Side-chain edits in a minibinder against a bacterial pentapeptide repeat protein

The target is a pentapeptide repeat-containing protein from bacteria, with this sequence: MKKDIISKWSSNQYLESISKYINSIVNNDPHIVGADLSGIIIGPDAFIDELKSKNLYKSRIINSNLSYAKISGSMCDSSLIKVNLTKSNLDRCVMLDCSIVDCDFSYAKLVVIMNDTLCENTNFSGAKIGAGSLGIEYGGRRVKFINCDFTNTLFNRVEFRASKFMNCNFSGSKFINCDLRGIKIEGGIKPLETQFEKMDVPIWIYP

The starting design is a minibinder of 69 residues: DSKFEIILELYEKVVELAEKNKGNKPIEASADKLDDKLDEYLRKAKDVSVEELKELIEEVDELIEEVKK

The predicted pose of the binder on its target:
């Protein structure tokens, strides 16, 4: 994490400028608009004591910077629009029924359960979507990805059963030991056979 | 301590059992049914009653017993 991101959290001026957004999280009604919260930690590892028992359940986050954030717990029923989540760490984060639009998860580490979520116009380039330290299969069923960038994305031991990828770019991506039963890929740049390891190559690669 | 964390741990256990028993259709079907219920409970974790939580634990325990054949 960059030193300027760390040092701002020691500034009283900065803390005052974002205090209403911290309070919204503390009051279980997370609303974040146009804020720089880069480096925030929400969950047990939080450096703000009041955030240790909090999460982003039913959050509304718009035009905000959450780069380098560490987020765990429930994010179910949340709406994220134009959110910078580059190099963030979503650790055992449950994101059921979310709407994620125009967001940037490039180089993020994602250990998530994201069933029934919609991702549109969102960048996952270089992200790692995987099993985390528990080594079990995370991921998302019935997820819709529309116009998403998965270039150089690593999918390691995740499921995306019955999920749909429309106009997505899989150039340079890799799938290791994943469960992709029932997925559909339409348009975009499809994964090549060589992009799959420790698993059967999905049948739709051979139309 | 939270009901959310307990429910998440149960979900993670069901996922693990399904992975280790891939190809066993009765086990996979039971796990898929529990996954749907666990998703519902993850969405409403704070509102889950103690009795609902006990029932969920018993259902996961039943799956564990099915796997032990």
């Amino acid at each position: 994490m960059k030193k300027d991101i760390i040092s701002k959290w020691s500034s009283n001026q900065y803390l005052e400028s974002i205090s209403k957004y911290i309070n919204s999280i503390v009051n279980n009604d997370p609303h974040i608009v146009g804020a720089d919260l880069s480096g925030i930690i929400i969950g047990p590892d939080a450096f703000i004591d009041e955030l240790k028992s909090k999460n982003l359940y039913k959050s509304r986050i718009i035009n905000s910077n959450l780069s380098y954030a560490k987020i765990s717990g429930s994010m179910c029923d949340s709406s994220l629009i134009k959110v910078n989540l580059t190099k963030s760490n979503l650790d055992r984060c449950v994101m059921l029924d979310c709407s994620i639009v125009d967001c940037d998860f490039s180089y993020a580490k994602l250990v998530v359960i994201m069933n029934d979520t919609l991702c549109e116009n969102t960048n996952f380039s270089g992200a790692k979507i995987g099993a985390g330290s528990l080594g079990i299969e995370y991921g998302g069923r019935r997820v819709k990805f529309i116009n998403c960038d998965f270039t150089n994305t690593l999918f390691n031991r995740v499921e995306f059963r019955a999920s749909k990828f429309m106009n997505c770019n899989f150039s340079g991506s890799k799938f290791i030991n994943c469960d992709l039963r029932g997925i559909k890929i339409e348009g975009g740049i499809k994964p090549l056979e060589t992009q799959f390891e420790k698993m059967d190559v999905p049948i739709w690669i051979y139309p | 301590d939270s009901k959310f964390e307990i429910i998440l741990e149960l979900y993670e256990k069901v996922v693990e059992l399904a992975e280790k028993n891939k190809g066993n259709k009765p086990i996979e079907a039971s796990a898929d049914k529990l996954d749907d219920k666990l998703d519902e409970y993850l969405r409403k974790a704070k509102d889950v009653s103690v009795e609902e939580l006990k029932e969920l634990i018993e259902e996961v325990d039943e799956l564990i017993e099915e796997v032990k054949k």

Two binder helices lie against the target's loops. On helix 1, Phe4, Leu8 and Tyr11 cover a patch around the target's Val94 and Ile113, while Glu5 and Glu12 pair with its Arg92. On helix 2, Glu28, Asp32 and Asp35 meet the target's Arg181, Arg161 and Arg141, and Leu42 and Arg43 sit by its Val94, Leu96 and Asp97.

All structures and binding changes here come from computational prediction, not from laboratory measurement. Each trial edits the reference, meaning the best design so far, and is compared with it.

Trial 1. D35W, on helix 2, is predicted to destabilize the complex severely. The binder's Asp35 forms a salt bridge with the target's Arg141, and with tryptophan there the binder cannot be placed reliably. The edit removes a charge and adds a large ring at once, so this trial alone cannot say which matters. The starting design remains the reference.

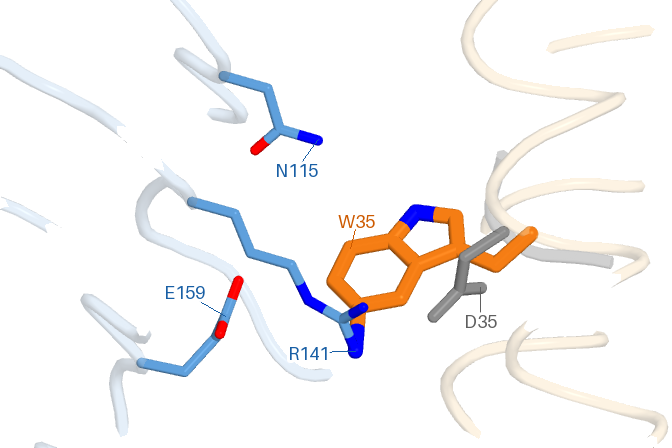
D35W beside the target's Asn115, Arg141 and Glu159, with the old side chain gray, the new one orange and target residues blue. The close-ups each come from a single predicted structure, whose polar contacts are dashed; the discussion ignores those that don't recur across predictions.

Trial 2. D39A, one turn further along helix 2, is expected to enhance affinity. Asp39 hydrogen bonds to the target's Asn115, whereas alanine only grazes Asn115 and Leu96. Among several shifts nearby, the binder's Asp36 gains a salt bridge to the target's Arg142 and Asp32 a backbone hydrogen bond with Arg141, while Arg43 loses its bridge to the target's Asp116. A smaller side chain may let the helix settle more favorably. D39A is carried forward.

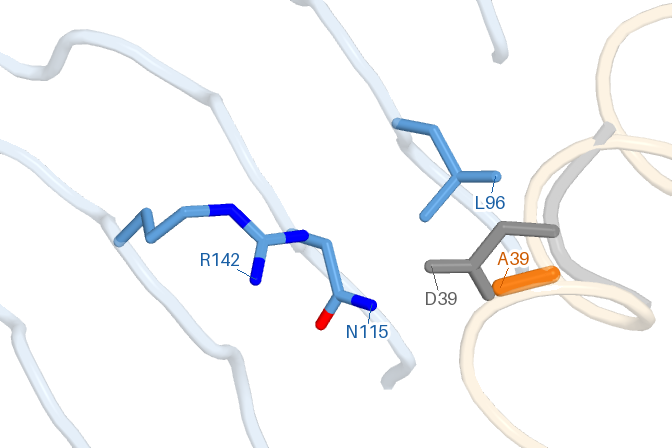
D39A with the target's Leu96, Asn115 and Arg142.

Trial 3. R43K, also on helix 2, is predicted to stabilize the complex. In the reference, Arg43 rests against the target's Cys76 and pairs with Asp77 and Asp97. Lysine keeps the Cys76 contact and the Asp97 bridge, adding packing against Leu96 and a backbone hydrogen bond with Tyr57. Farther off, the binder's Lys22 gains a bridge to the target's Glu137. The slimmer cation seems to fit this acidic site better, and R43K joins the reference.

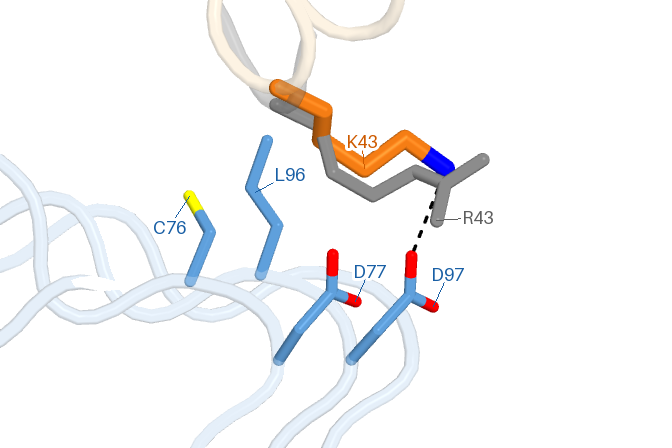
R43K among the target's Cys76, Asp77, Leu96 and Asp97.

Trial 4. A39W is expected to reduce affinity sharply. Ala39 lies just within reach of the target's Leu96 and Asn115, and the tryptophan variant yields no trustworthy bound structure. Taken with trial 2, this suggests a shallow gap that suits a methyl group but cannot hold an indole ring. Ala39 stays.

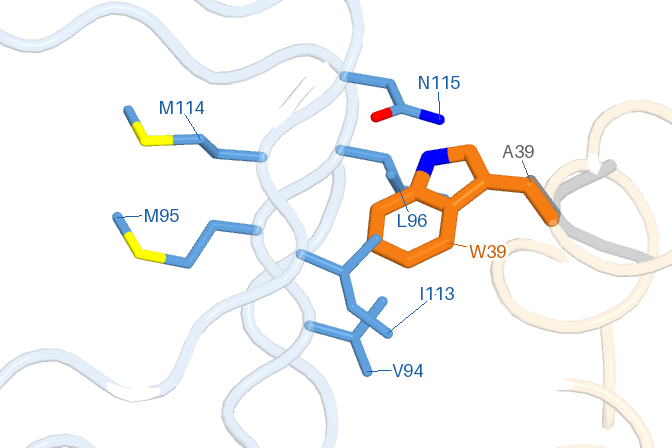
A39W laid onto the earlier design's pose, near the target's Val94, Leu96, Ile113 and Asn115.

Trial 5. With E12W, on helix 1, the prediction is a much less stable complex. Glu12 does several jobs: it pairs with the target's Arg92, hydrogen bonds to Tyr138 and lies against Ile136 and Tyr138. The variant's binding mode is uncertain, but a bulky neutral ring cannot form the salt bridge and probably crowds the site. The reference keeps Glu12.

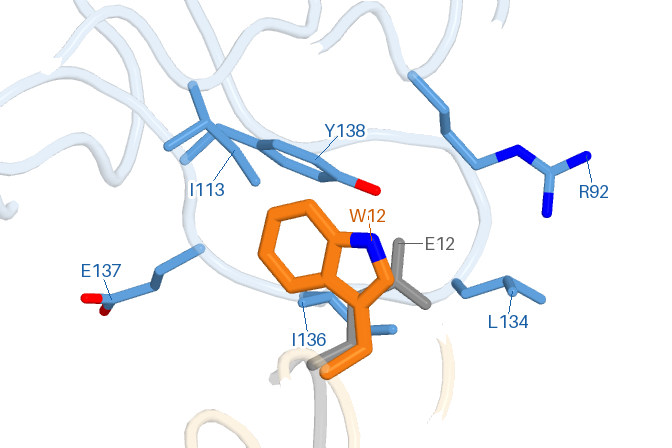
E12W with the target's Arg92, Leu134, Ile136 and Tyr138 among its neighbors.

Trial 6. F4W, near the start of helix 1, is predicted to destabilize the complex. Tryptophan covers the same target residues as phenylalanine, namely Gly73, Ser74 and Val94, but the binder's Leu8 loses contact with Val94. The larger ring may disturb the packing next to it without reaching anything new. The edit is dropped.

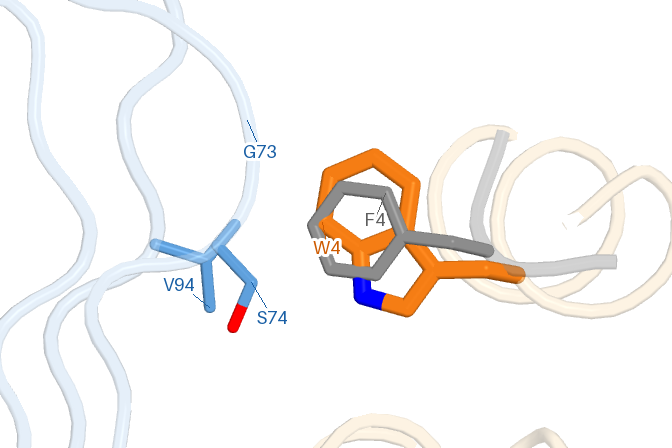
F4W against the target's Gly73, Ser74 and Val94.

Trial 7. F4I is expected to reduce affinity greatly. No dependable arrangement emerges to compare with that of Phe4 on the target's Gly73, Ser74 and Val94. Since tryptophan costs less than isoleucine, this surface of small residues probably prefers a flat aromatic face to a short, branched chain. Phe4 is retained.

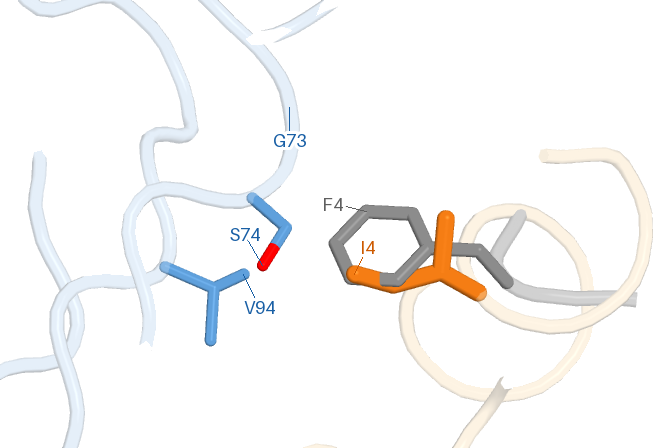
F4I with the target's Gly73, Ser74 and Val94.

Trial 8. K43F is predicted to destabilize the complex badly. Lys43 combines packing against the target's Cys76 and Leu96 with a salt bridge to Asp97, and the phenylalanine variant has no reliable placement. Both arginine and lysine can pair with that acid, so the likely trouble is a rigid, uncharged ring where a flexible cation is favored. Lys43 remains.

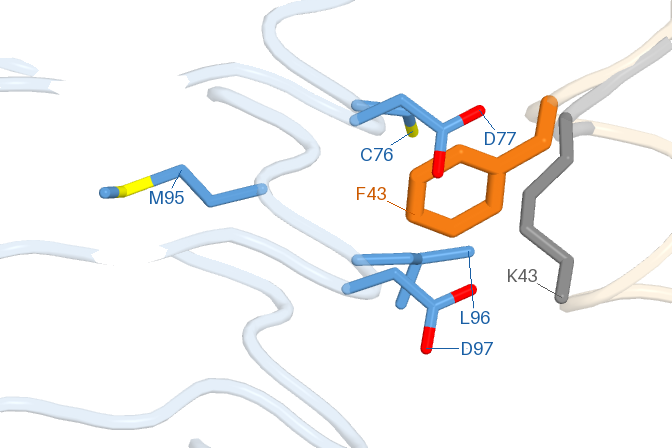
K43F laid onto the earlier design's pose, by the target's Cys76, Asp77, Leu96 and Asp97.

Trial 9. D32E, on helix 2, leaves predicted affinity about the same. Asp32 bridges to the target's Arg141 and Arg161, while the longer glutamate makes a backbone hydrogen bond with Arg141 instead. The contacts do not explain why losing the bridges costs so little, though a negative charge near these arginines may be enough. The reference is unchanged.

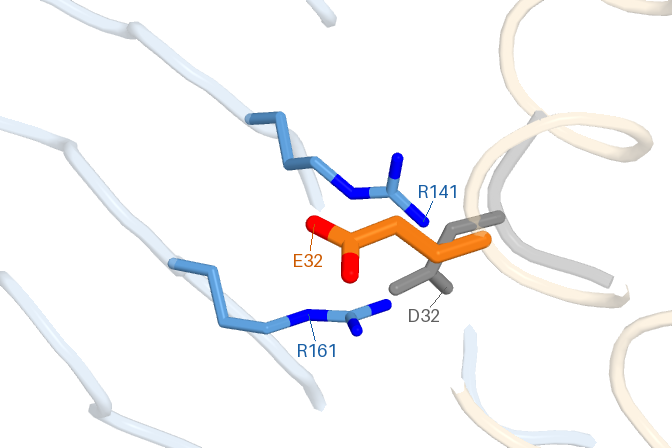
D32E facing the target's Arg141 and Arg161.

Trial 10. For L8I, on helix 1, a large reduction in affinity is expected. Leu8 touches the target's Arg92 and Val94, but isoleucine reaches only Arg92. On the other helix, Lys43 trades its backbone hydrogen bond with the target's Tyr57 for one with Ser74. Leucine and isoleucine are isomers, so shape is the probable cause: branching next to the backbone may spoil the fit and shift the binder. Leu8 stays.

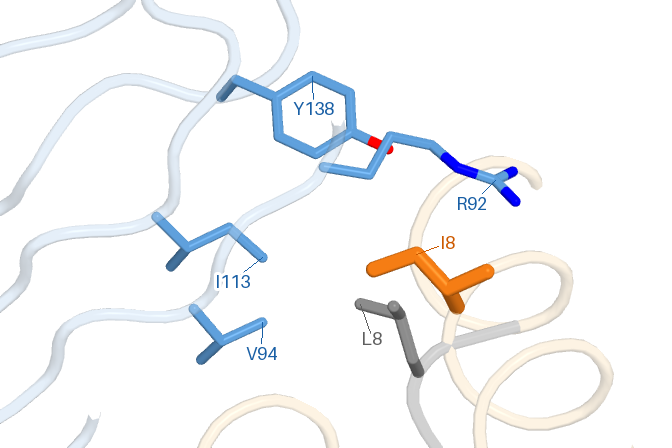
L8I amid the target's Arg92, Val94, Ile113 and Tyr138.

Trial 11. E5Q, on helix 1, is predicted to have little effect on the stability of the complex. The salt bridge from Glu5 to the target's Arg92 becomes a faint contact, and the binder's Leu8 also loses touch with that arginine. The bridge appears dispensable, perhaps because the binder's Glu12 also pairs with Arg92. With no clear gain, Glu5 is kept.

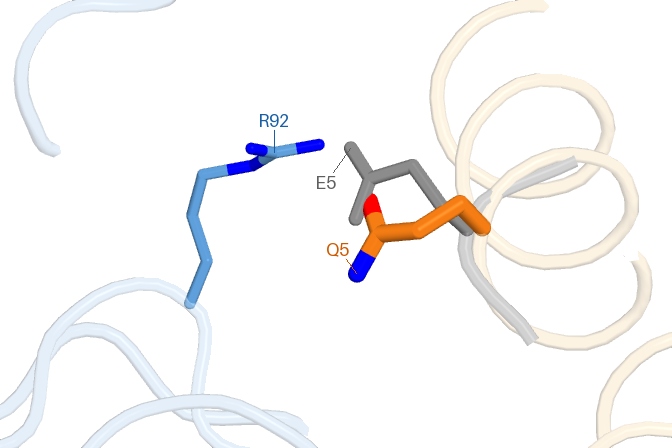
E5Q next to the target's Arg92.

Trial 12. D35L is expected to enhance affinity. In the current reference Asp35 only brushes the target's Arg141, as does leucine, and the edit costs the binder's Asp36 its bridge to that arginine. These contacts do not account for the gain. Leucine's greater tendency to form a helix may help, as may thinning a cluster of binder acids. In hindsight, tryptophan's bulk looks a likelier problem in trial 1 than the lost charge, although the reference has changed since. D35L is carried forward.

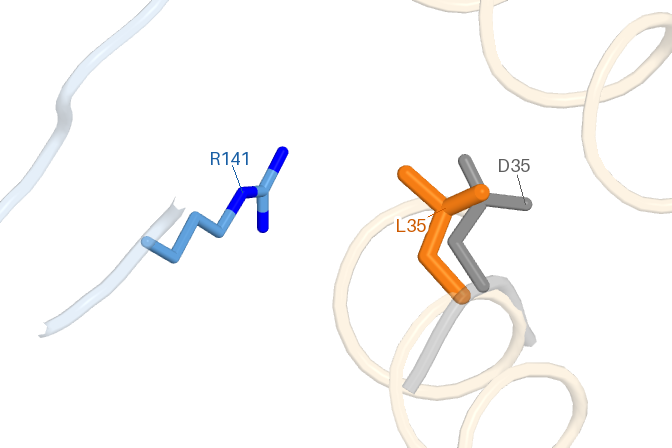
D35L beside the target's Arg141.

Trial 13. Y11I, on helix 1, is predicted to destabilize the complex heavily. Tyr11 leans on the target's Ile113, and the isoleucine variant cannot be positioned with confidence. Hydrophobic character alone seems insufficient, and the reach and breadth of the ring may be what this site needs. Tyr11 stays.

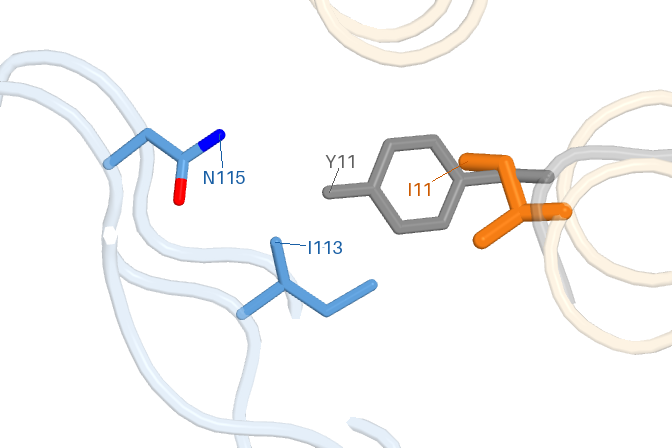
Y11I with the target's Ile113 and Asn115.

Trial 14. L8M is expected to reduce affinity. Methionine leaves leucine's partners on the target, Arg92 and Val94, for Ile113 and Tyr138. Helix 2 gains some packing, but along helix 1 Phe4, Glu12 and Glu16 lose contact with the target's Ser74, Leu134 and Ile136, respectively. The longer chain may find its new niche at the expense of the rest of its helix. The edit is not kept.

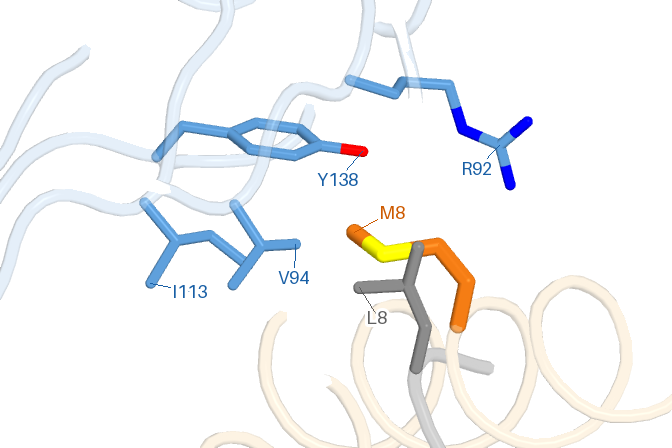
L8M surrounded by the target's Arg92, Val94, Ile113 and Tyr138.

Trial 15. L8Y is predicted to destabilize the complex greatly. Tyrosine keeps leucine's contacts with the target's Arg92 and Val94 and adds Tyr138. However, the binder's Glu12 loses both its bridge to Arg92 and its packing against Tyr138, and Phe4 parts from the target's Ser74. The ring appears to compete with Glu12 for space, which shows why an added contact must be weighed against its effect on neighbors. Leu8 remains.

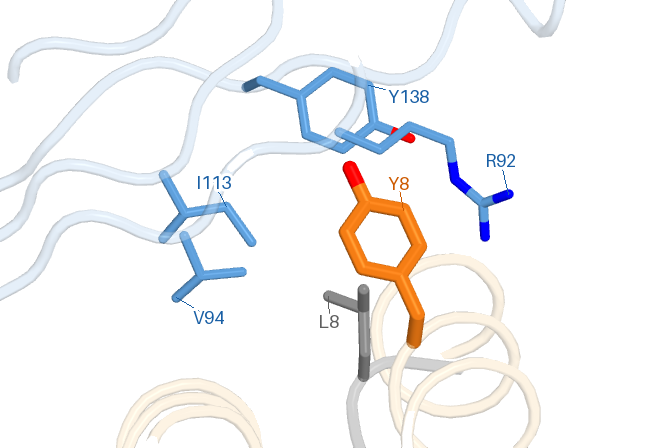
L8Y with the target's Arg92, Val94, Ile113 and Tyr138.

The best design overall carries D35L+D39A+R43K and is predicted to form a far more stable complex than the starting design. Its sequence is: DSKFEIILELYEKVVELAEKNKGNKPIEASADKLLDKLAEYLKKAKDVSVEELKELIEEVDELIEEVKK

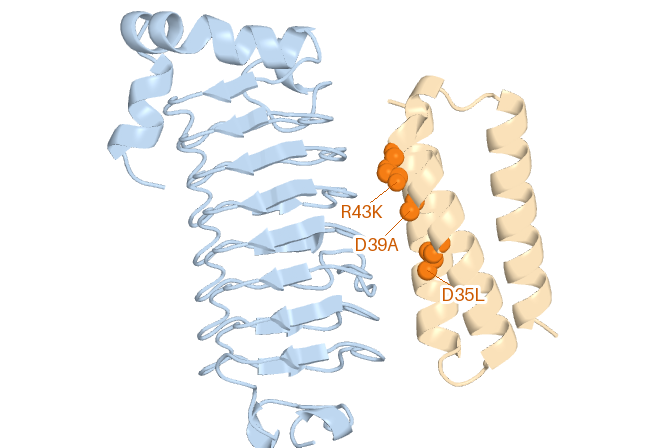
The whole final complex, with the target pale blue, the binder pale orange and the side chains of D35L+D39A+R43K as orange spheres.

On helix 1, the predictions favor a close match of shape: phenylalanine at position 4 over the target's Gly73, Ser74 and Val94, leucine at 8 against Arg92 and Val94, and tyrosine at 11 on Ile113. Position 12 favors glutamate, which engages both Arg92 and Tyr138, while the charge at position 5 seems optional.

On helix 2, they favor a small residue at 39, leucine over aspartate at 35, and lysine at 43 to lie along the target's Cys76 and Leu96 and pair with Asp97. Binder acids at 28, 32 and 36 complement the target's arginines, with either aspartate or glutamate serving at 32. The predictions argue against tryptophan at 4, 12, 35 or 39, isoleucine at 4, 8 or 11, methionine or tyrosine at 8, and phenylalanine at 43. In the models, this target prefers well-fitted side chains and complementary charge to added bulk.